The target is the IS66 family insertion sequence element accessory protein TnpB, from Gammaproteobacteria.

Target sequence: MVRPGNSSLQVYLYAQPVDMRKQIDGLSALVEQSMTVSAFSKSLFVFVNKRKDKLKILYWEKNGFVIWHKRLEDNRFCWPKAGEPAQVSVKELNMLLDGYDIFRFKPHAPLKSVSGMTTR

Starting antibody Fv, numbered sequentially along each chain: VH: QVQLVESGGGVVQPGRSLRLSCAASGFTFSDYYMHWVRQAPGKGLEWVALISIDGDRKYYADSVKGRFTISRDNSKNTVYLQVNTLRAEDTALYYCARYQPSDGFYLGYRLAYWGQGTLVTVSS VL: QSVLTQPPSVSAAPGQMVTISCSGSSSDGGLLGFSWYQHLPGTAPKLLIYDLNKRPSGIPDRFSGSKSGTSVTLGITGLQTGDEADYYCGTSKDYGRTMVFGGGTKLTVL

Computed backbone of the complex, before any changes:
């Protein structure tokens, strides 16, 4: 999965920061502690570290778990404040992955994503 | 102890306005989303509105959108519902309720604490 | 737009068991995002079950939540006369922008 495209996927954001040393077993344990066991298919479980520069998505794919991991090189993900509900669509997840602040206000003009180049 | 006390209800004519208040105590008010829920006589519970912790996001049921305004004053531990252009169908007992956030995943709203309600009666 | 459907009434004798169903589409969190509320006459509503099957502190274990197919179910065993109340399912919708309740189920204990 380069990016989720299926708008029928359920997206679950984890409220607390997670140590990014956690892998499949560690992240799936957080899912099992928080939920009933039968929520594997068509679900994306999204976790962020304390600095909010690293994000993992745990999901079930046919016959196994997959972790999708993204690290921002110069920026941080815009994450909800502690205690706020954080329900997002797949479209909103993709905007969050692009660095938009979907919890506060409208996105700015489209980011300069040409060639993936950042200007500094 | 968590306590929510609604006030400001009364008998009013159609087209008039009221301001409902909910005074909160026993918790850090500014950490919690607040909701209004109403129940018309002989009817079920109807969710009305919610407001975010800093007041930046406000959402309404379609039945009240454009007529009702939710607000909060975190310095006074109070959430408000301005009920304008009242109609007979707005007659109800109005509860305020506190959302209980999870330290895990967000799965849906859970309204763990409720006040006893304030009655709004719209009659001509 | 989604509507949460509950039976309008159920009844059973003291000591028996009842179930109350709730179904609807387009809910945040899928079936995991449902909660149940007990509303006794003259009192405020009370959170009974959250996150499908979890009980707040102080709720007896004879109240339970589960899923069946595309719906959620409240189960009450060992019925007592004090359980006579209205019961509502609820969930958030539109990615946390709204909340909806079912129409309610009146439980009569005969």
């Amino acid at each position: 999965m380069v990016r989720p495209g299926n708008s029928s996927l359920q997206v679950y954001l984890y409220a607390q920061p997670v140590d990014m040393r956690k892998q499949i077993d560690g992240l799936s344990a957080l899912v099992e502690q928080s939920m009933t066991v039968s929520a594997f298919s068509k679900s994306l479980f999204v976790f962020v570290n304390k600095r909010k520069d690293k994000l993992k998505i745990l999901y079930w794919e046919k016959n196994g778990f997959v972790i999708w991991h993204k690290r921002l090189e110069d920026n941080r993900f815009c994450w909800p404040k502690a205690g706020e509900p954080a329900q997002v669509s797949v479209k909103e997840l993709n905007m969050l992955l692009d660095g938009y602040d979907i919890f506060r206000f409208k996105p700015h003009a489209p980011l300069k994503s040409v060639s993936g180049m950042t200007t500094r | 102890q968590v306590q929510l006390v609604e006030s400001g209800g009364g008998v009013v004519q159609p087209g008039r306005s009221l301001r409902l208040s909910c005074a909160a105590s026993g918790f850090t008010f500014s950490d919690y989303y607040m909701h209004w829920v109403r129940q018309a006589p002989g009817k079920g519970l109807e969710w009305v509105a919610l407001i975010s912790i800093d007041g930046d996001r406000k959402y309404y049921a379609d039945s009240v959108k454009g007529r009702f305004t939710i607000s909060r004053d975190n310095s006074k531990n109070t959430v408000y519902l301005q009920v304008n252009t009242l109609r007979a169908e707005d007659t109800a007992l109005y509860y305020c309720a506190r959302y209980q956030p999870s330290d895990g995943f967000y799965l849906g709203y859970r309204l763990a604490y409720w006040g006893q309600g304030t009655l709004v009666t719209v009659s001509s | 737009q989604s509507v949460l459907t509950q039976p309008p009434s159920v009844s059973a004798a003291p000591g028996q068991m009842v179930t109350i169903s709730c179904s609807g589409s387009s809910s945040d969190g899928g079936l995991l995002g449902f909660s149940w509320y007990q509303h006794l006459p003259g009192t405020a509503p009370k959170l009974l079950i959250y996150d499908l099957n979890k009980r707040p502190s102080g709720i007896p274990d004879r109240f339970s939540g589960s899923k069946s197919g595309t719906s959620v179910t409240l189960g009450i065993t060992g019925l007592q006369t004090g359980d006579e109340a209205d019961y509502y399912c609820g969930t958030s919708k539109d990615y946390g922008r709204t909340m909806v309740f079912g129409g309610g189920t009146k439980l009569t204990v005969l």

Every structure and binding outcome here is predicted, and none has been measured.

The first trial combines heavy R57Y in CDR-H2 with heavy F105Y in CDR-H3. R57 forms a salt bridge with target E84, while F105 nestles among target Y12, L13, Y14, V31, S34, M35, F45 and F47. The result is a large predicted loss, with no reliable placement of the antibody. Removing the charge or pushing a hydroxyl into that mostly nonpolar pocket could be responsible.

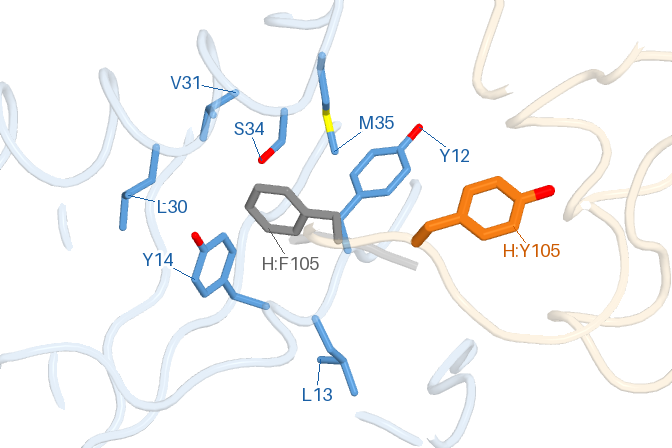
Heavy F105Y overlaid on the earlier pose near target Y12, L13, Y14 and M35, with the old side chain gray, the new orange and the target blue. The close-ups each come from a single predicted structure, whose polar contacts are dashed; the text counts only contacts that most of the models share.

Next come heavy Y99G, removing a CDR-H3 ring that rests on target P85, and light S27Y, at a CDR-L1 position grazing target Q10. This variant is far less likely to bind, by the model. Its pose is uncertain, but glycine may leave a gap beside the proline and loosen the loop.

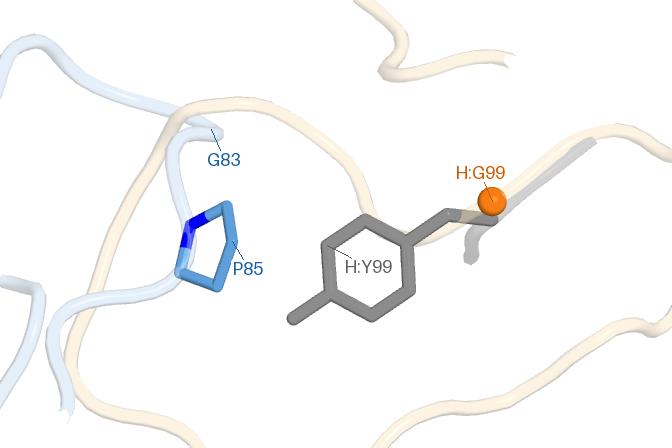
Heavy Y99G overlaid on the earlier pose, beside target G83 and P85.

Heavy L107Y in CDR-H3 and light L32I in CDR-L1 replace leucines touching target Y12 and M35, respectively. A predicted loss follows. Y107 keeps Y12 and hydrogen-bonds to the target S34 backbone, while I32 trades M35 for Y12 and V37. Heavy I53 also leaves target K81, so the new shapes may disturb the wider fit.

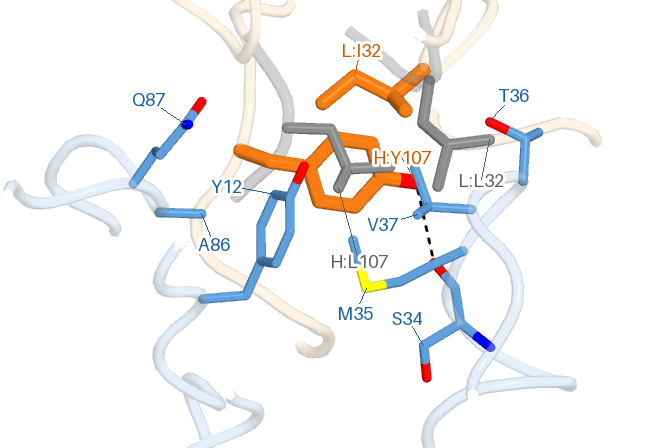
Heavy L107Y and light L32I near target Y12, S34, M35 and V37.

Heavy Y99S shortens the side chain on target P85, and heavy F105Y again alters the ring in the pocket. The predicted loss is large, and no dependable pose emerges. Both edits make nonpolar contacts more polar, so either could be costly.

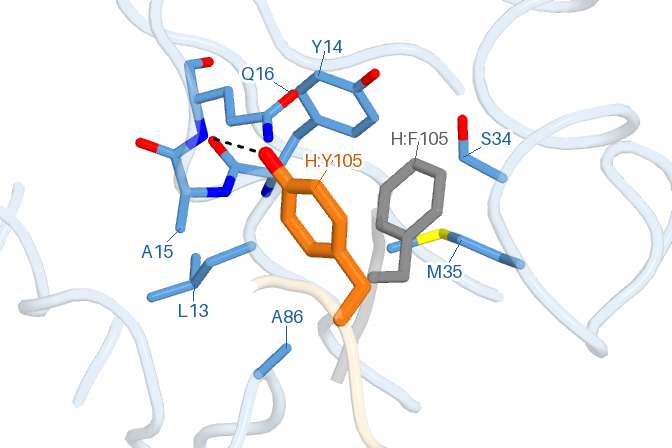
Heavy F105Y near target L13, Y14, S34 and M35.

The same contact with target P85 is edited by heavy Y99T, alongside heavy D103H, a CDR-H3 position skimming target Y14, A15 and Q16. By the model, binding becomes less likely. The antibody shifts, T99 hydrogen-bonds to target E84, and H103 only brushes Q16. A small polar group seems a poor substitute for a ring against proline.

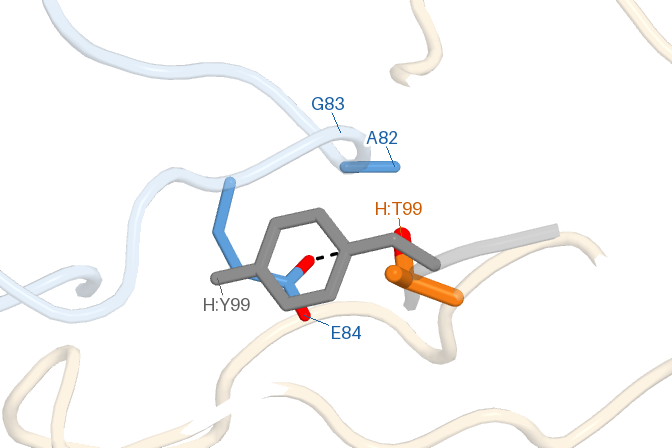
Heavy Y99T near target A82, G83 and E84, with the old binder overlaid on the new pose.

Heavy Y99A and D103N revisit those sites, joined by light Y95G, where the CDR-L3 tyrosine lies along target Q87, V88 and S89. Together they bring a large predicted loss. The model cannot settle on a pose, plausibly because both chains give up aromatic packing at once.

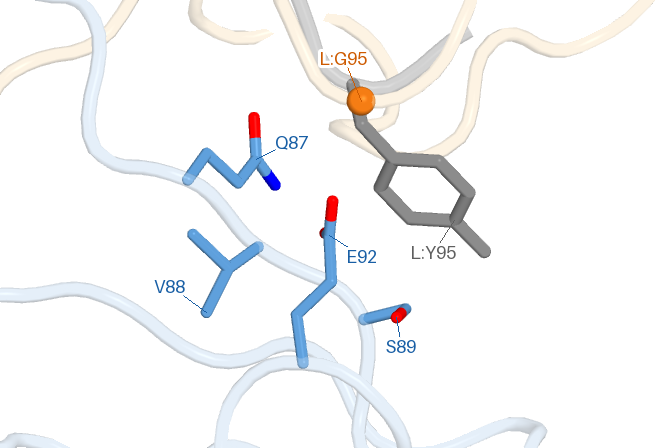
Light Y95G beside target Q87, V88, S89 and E92.

Heavy Y106R replaces a CDR-H3 ring on target P85, A86 and Q87. With it comes light G29Q, at a CDR-L1 glycine whose backbone hydrogen-bonds to target Y12. The pair gives a predicted gain and becomes the baseline. R106 packs against target A15, P80, P85 and A86 and hydrogen-bonds to the backbones of L13 and E84, while Q29 adds contacts with Q10 and Q87. Arginine's length and hydrogen-bond donors probably suit this stretch of exposed backbone, though either edit may contribute.

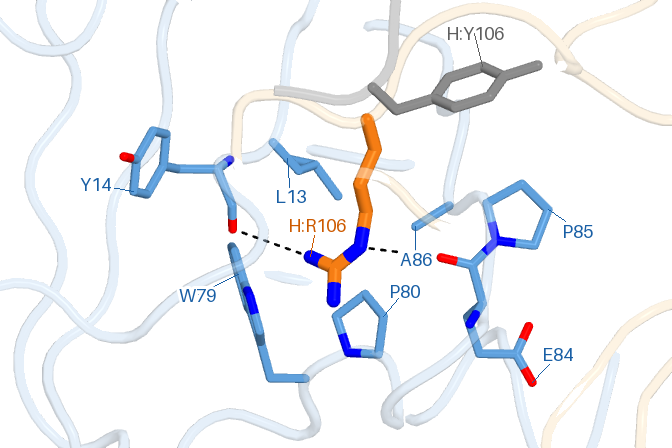
Heavy Y106R among target L13, P80, E84, P85 and A86.

On that baseline, heavy S102Y enlarges a CDR-H3 residue that scarcely reaches target A15, and light Y95N removes the ring along target Q87 to S89. The design is more likely to bind, by the model, and both edits carry forward. Y102 covers target G83 and P85, and heavy Y99 gains a hydrogen bond to the G83 backbone. N95 makes only glancing contact, so the new heavy-chain packing is the likelier source of the gain.

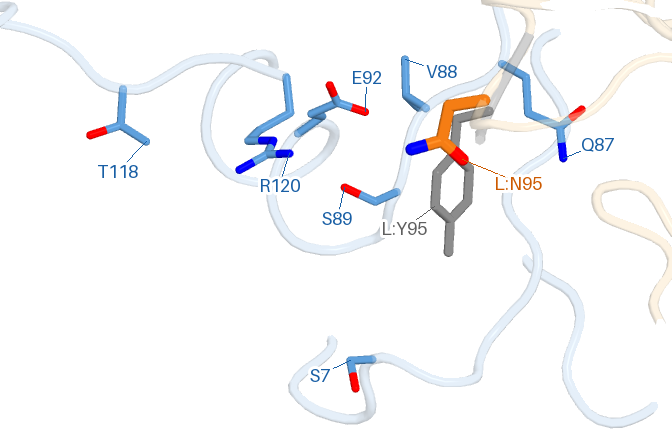
Light Y95N near target Q87, V88, S89 and E92.

Heavy Y109P changes another CDR-H3 tyrosine resting on target P85, while light N95Y reverses the edit at the loosely engaged asparagine. The outcome is a large predicted loss. Y95 regains its contacts, but P109 has no lasting hold on the target, and heavy Y99 loses P85 too. Proline may distort the loop that presents these rings.

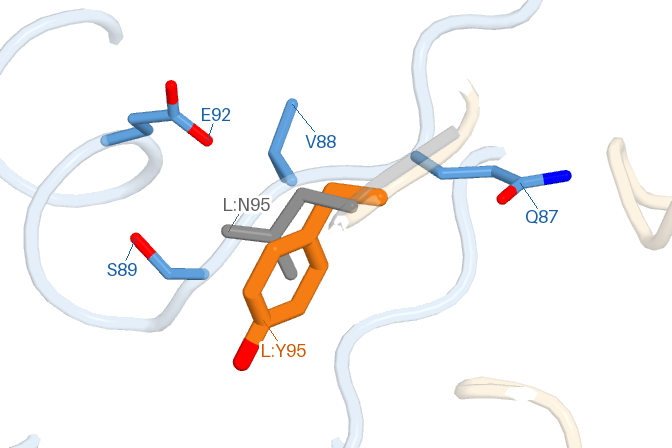
Light N95Y alongside target Q87, V88, S89 and E92.

Light N95Y is tried again, with light Q29N, whose glutamine leans on target Q87, and heavy D103E, whose aspartate grazes target Y14. This yields a predicted gain and a new baseline. Y95 again lines target Q87 to S89, N29 packs on Y12 and hydrogen-bonds to Q87, and E103 stays peripheral. A closer light-chain fit may explain it, although no edit is tested alone.

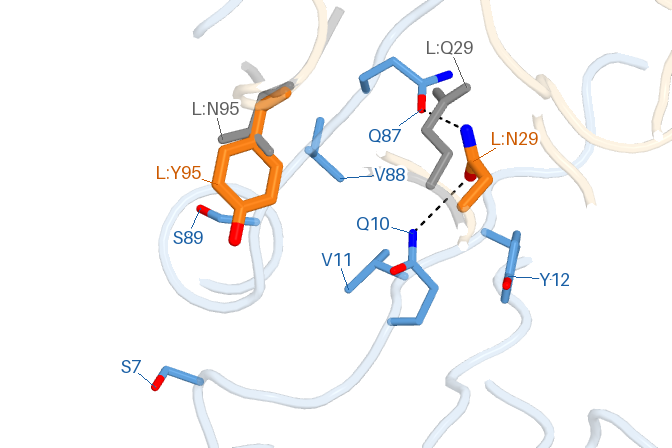
Light Q29N and N95Y near target Y12, Q87, V88 and S89.

Light K54L replaces a CDR-L2 lysine that hydrogen-bonds to the target S34 backbone, and light Y95F removes the hydroxyl from the ring along target Q87 to S89. The model rates this variant less likely to bind. L54 disengages, and F95 keeps V88 and S89 but loses Q87. Both edits remove polar groups that may help secure the interface's edges.

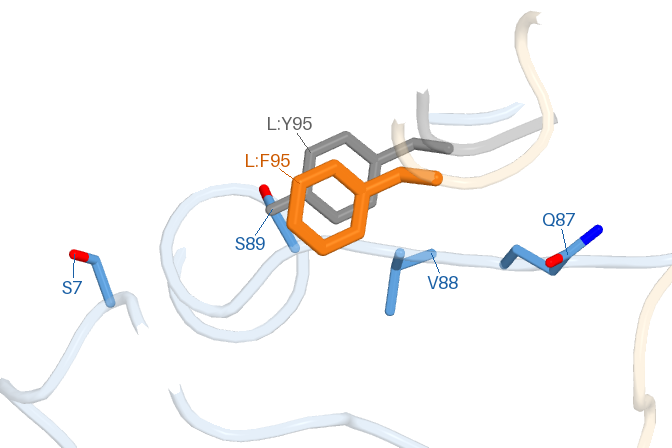
Light Y95F near target Q87, V88 and S89.

Heavy F105N edits the pocket phenylalanine, and light Y95H the tyrosine along target Q87 to S89. A large predicted loss results, without a trustworthy pose. Since an earlier baseline tolerated asparagine at light 95, suspicion falls on heavy N105, which is small and polar for that pocket.

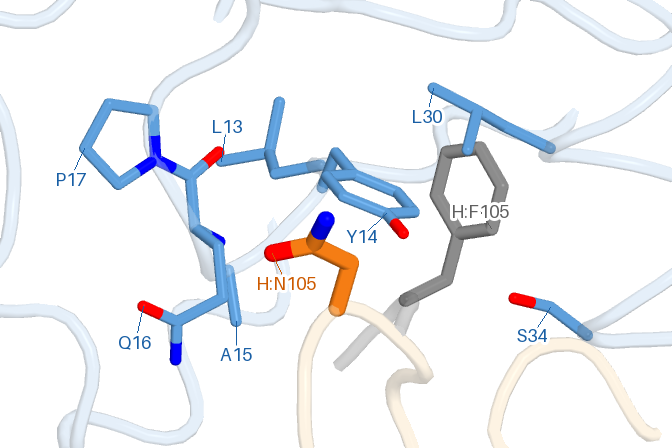
Heavy F105N overlaid on the earlier pose, near target L13, Y14, L30 and S34.

Heavy Y102V shrinks the side chain over target G83 and P85, while light G96E adds charge at a CDR-L3 glycine just reaching target Q87. Binding is much less likely, by the model. V102 gives up that packing for a backbone hydrogen bond to target Q16, heavy Y99 loses its bond to G83, and E96 finds no stable partner. This fits a role for the ring in holding the target loop, though the glutamate may also hurt.

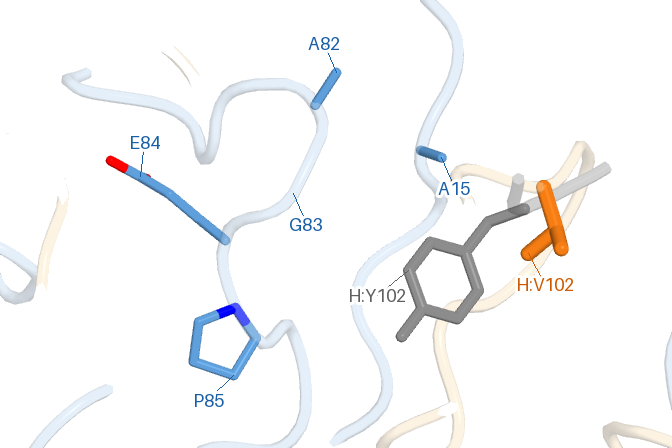
Heavy Y102V near target A15, G83 and P85.

Light D28F in CDR-L1, Y95R and G96L arrive together. D28 skims target Q10 and Q87, Y95 lies along Q87 to S89, and G96 brushes Q87. They produce a predicted loss. F28 makes no lasting contact, yet R95 adds a salt bridge with target E92 and L96 packs on P85 to Q87. Heavy I53 meanwhile loses target K81 and E84, suggesting that the added light-chain bulk compromises the heavy chain's fit.

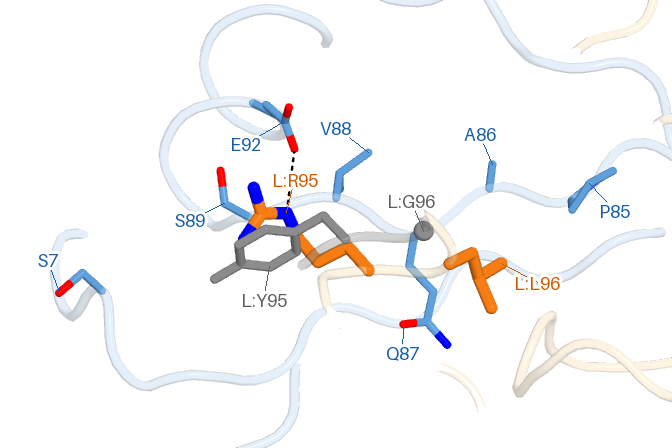
Light Y95R and G96L along target P85 to S89 and E92.

Heavy Y33H in CDR-H1, Y99L and F105L alter rings that contact, respectively, target E84 and P85, target G83 and P85, and the pocket. The model predicts a large loss. H33 keeps its packing, but L99 hardly reaches its partners and L105 packs only on target V37 and F45. Hydrophobicity alone appears insufficient without aromatic size and shape.

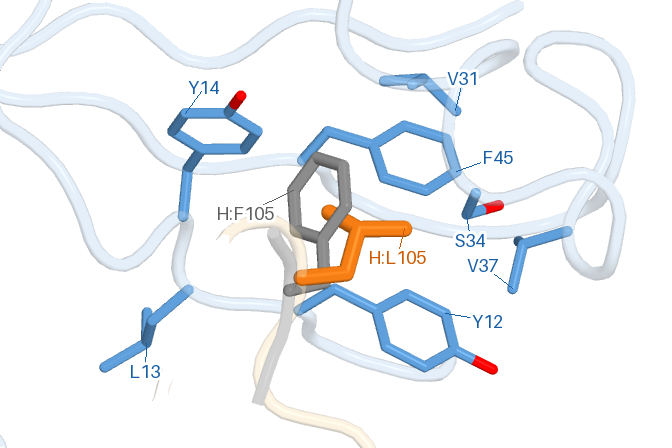
Heavy F105L among target Y12, Y14, V31, V37 and F45.

Heavy D56W changes a CDR-H2 residue skirting target R104 to P107. It comes with heavy R106H, at the arginine now bonded to target backbone at L13, Y14, P80, K81 and E84, and light N29D, at the asparagine touching target Y12 and Q87. The variant is far less likely to bind, by the model. W56 meets target K106, but H106 retains only P85 and D29 loses both partners. Histidine probably lacks the reach to sustain arginine's network.

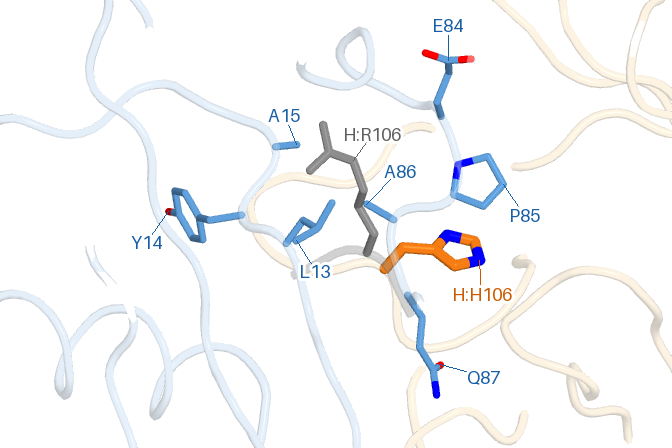
Heavy R106H near target L13, Y14, E84 and P85.

The best design is the baseline from the tenth trial, carrying heavy S102Y, D103E and Y106R and light G29N. Its interface is confidently modelled, and it represents a large predicted gain over the start.

Final sequence: VH: QVQLVESGGGVVQPGRSLRLSCAASGFTFSDYYMHWVRQAPGKGLEWVALISIDGDRKYYADSVKGRFTISRDNSKNTVYLQVNTLRAEDTALYYCARYQPYEGFRLGYRLAYWGQGTLVTVSS VL: QSVLTQPPSVSAAPGQMVTISCSGSSSDNGLLGFSWYQHLPGTAPKLLIYDLNKRPSGIPDRFSGSKSGTSVTLGITGLQTGDEADYYCGTSKDYGRTMVFGGGTKLTVL

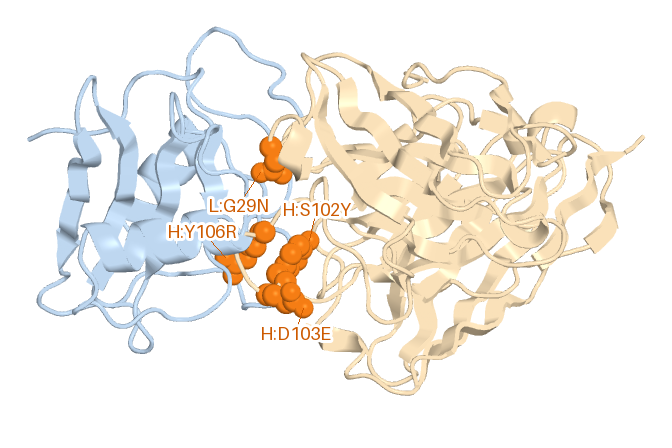
The final complex, with the target pale blue, the binder pale orange and side chains differing from the start as orange spheres.

Against this target, the predictions favor a CDR-H3 that fills the pocket and holds the loop around target P85. That means phenylalanine at heavy 105, tyrosines at heavy 99, 102 and 109 supported by heavy Y33, and arginine at heavy 106 to engage the target backbone. On the light chain, they favor a small neutral amide at 29 between target Y12 and Q87, lysine at 54 for the target S34 backbone, and tyrosine at 95, although that position has some latitude. Salt bridges from heavy D54 to target R104 and light R97 to target E92 remain in the best design.

Because the edits came in groups, these preferences are inferences. They argue against smaller or more polar residues at heavy 99 and 105, proline at heavy 109, bulk or charge at light 96, and new peripheral contacts that cost the heavy chain its fit.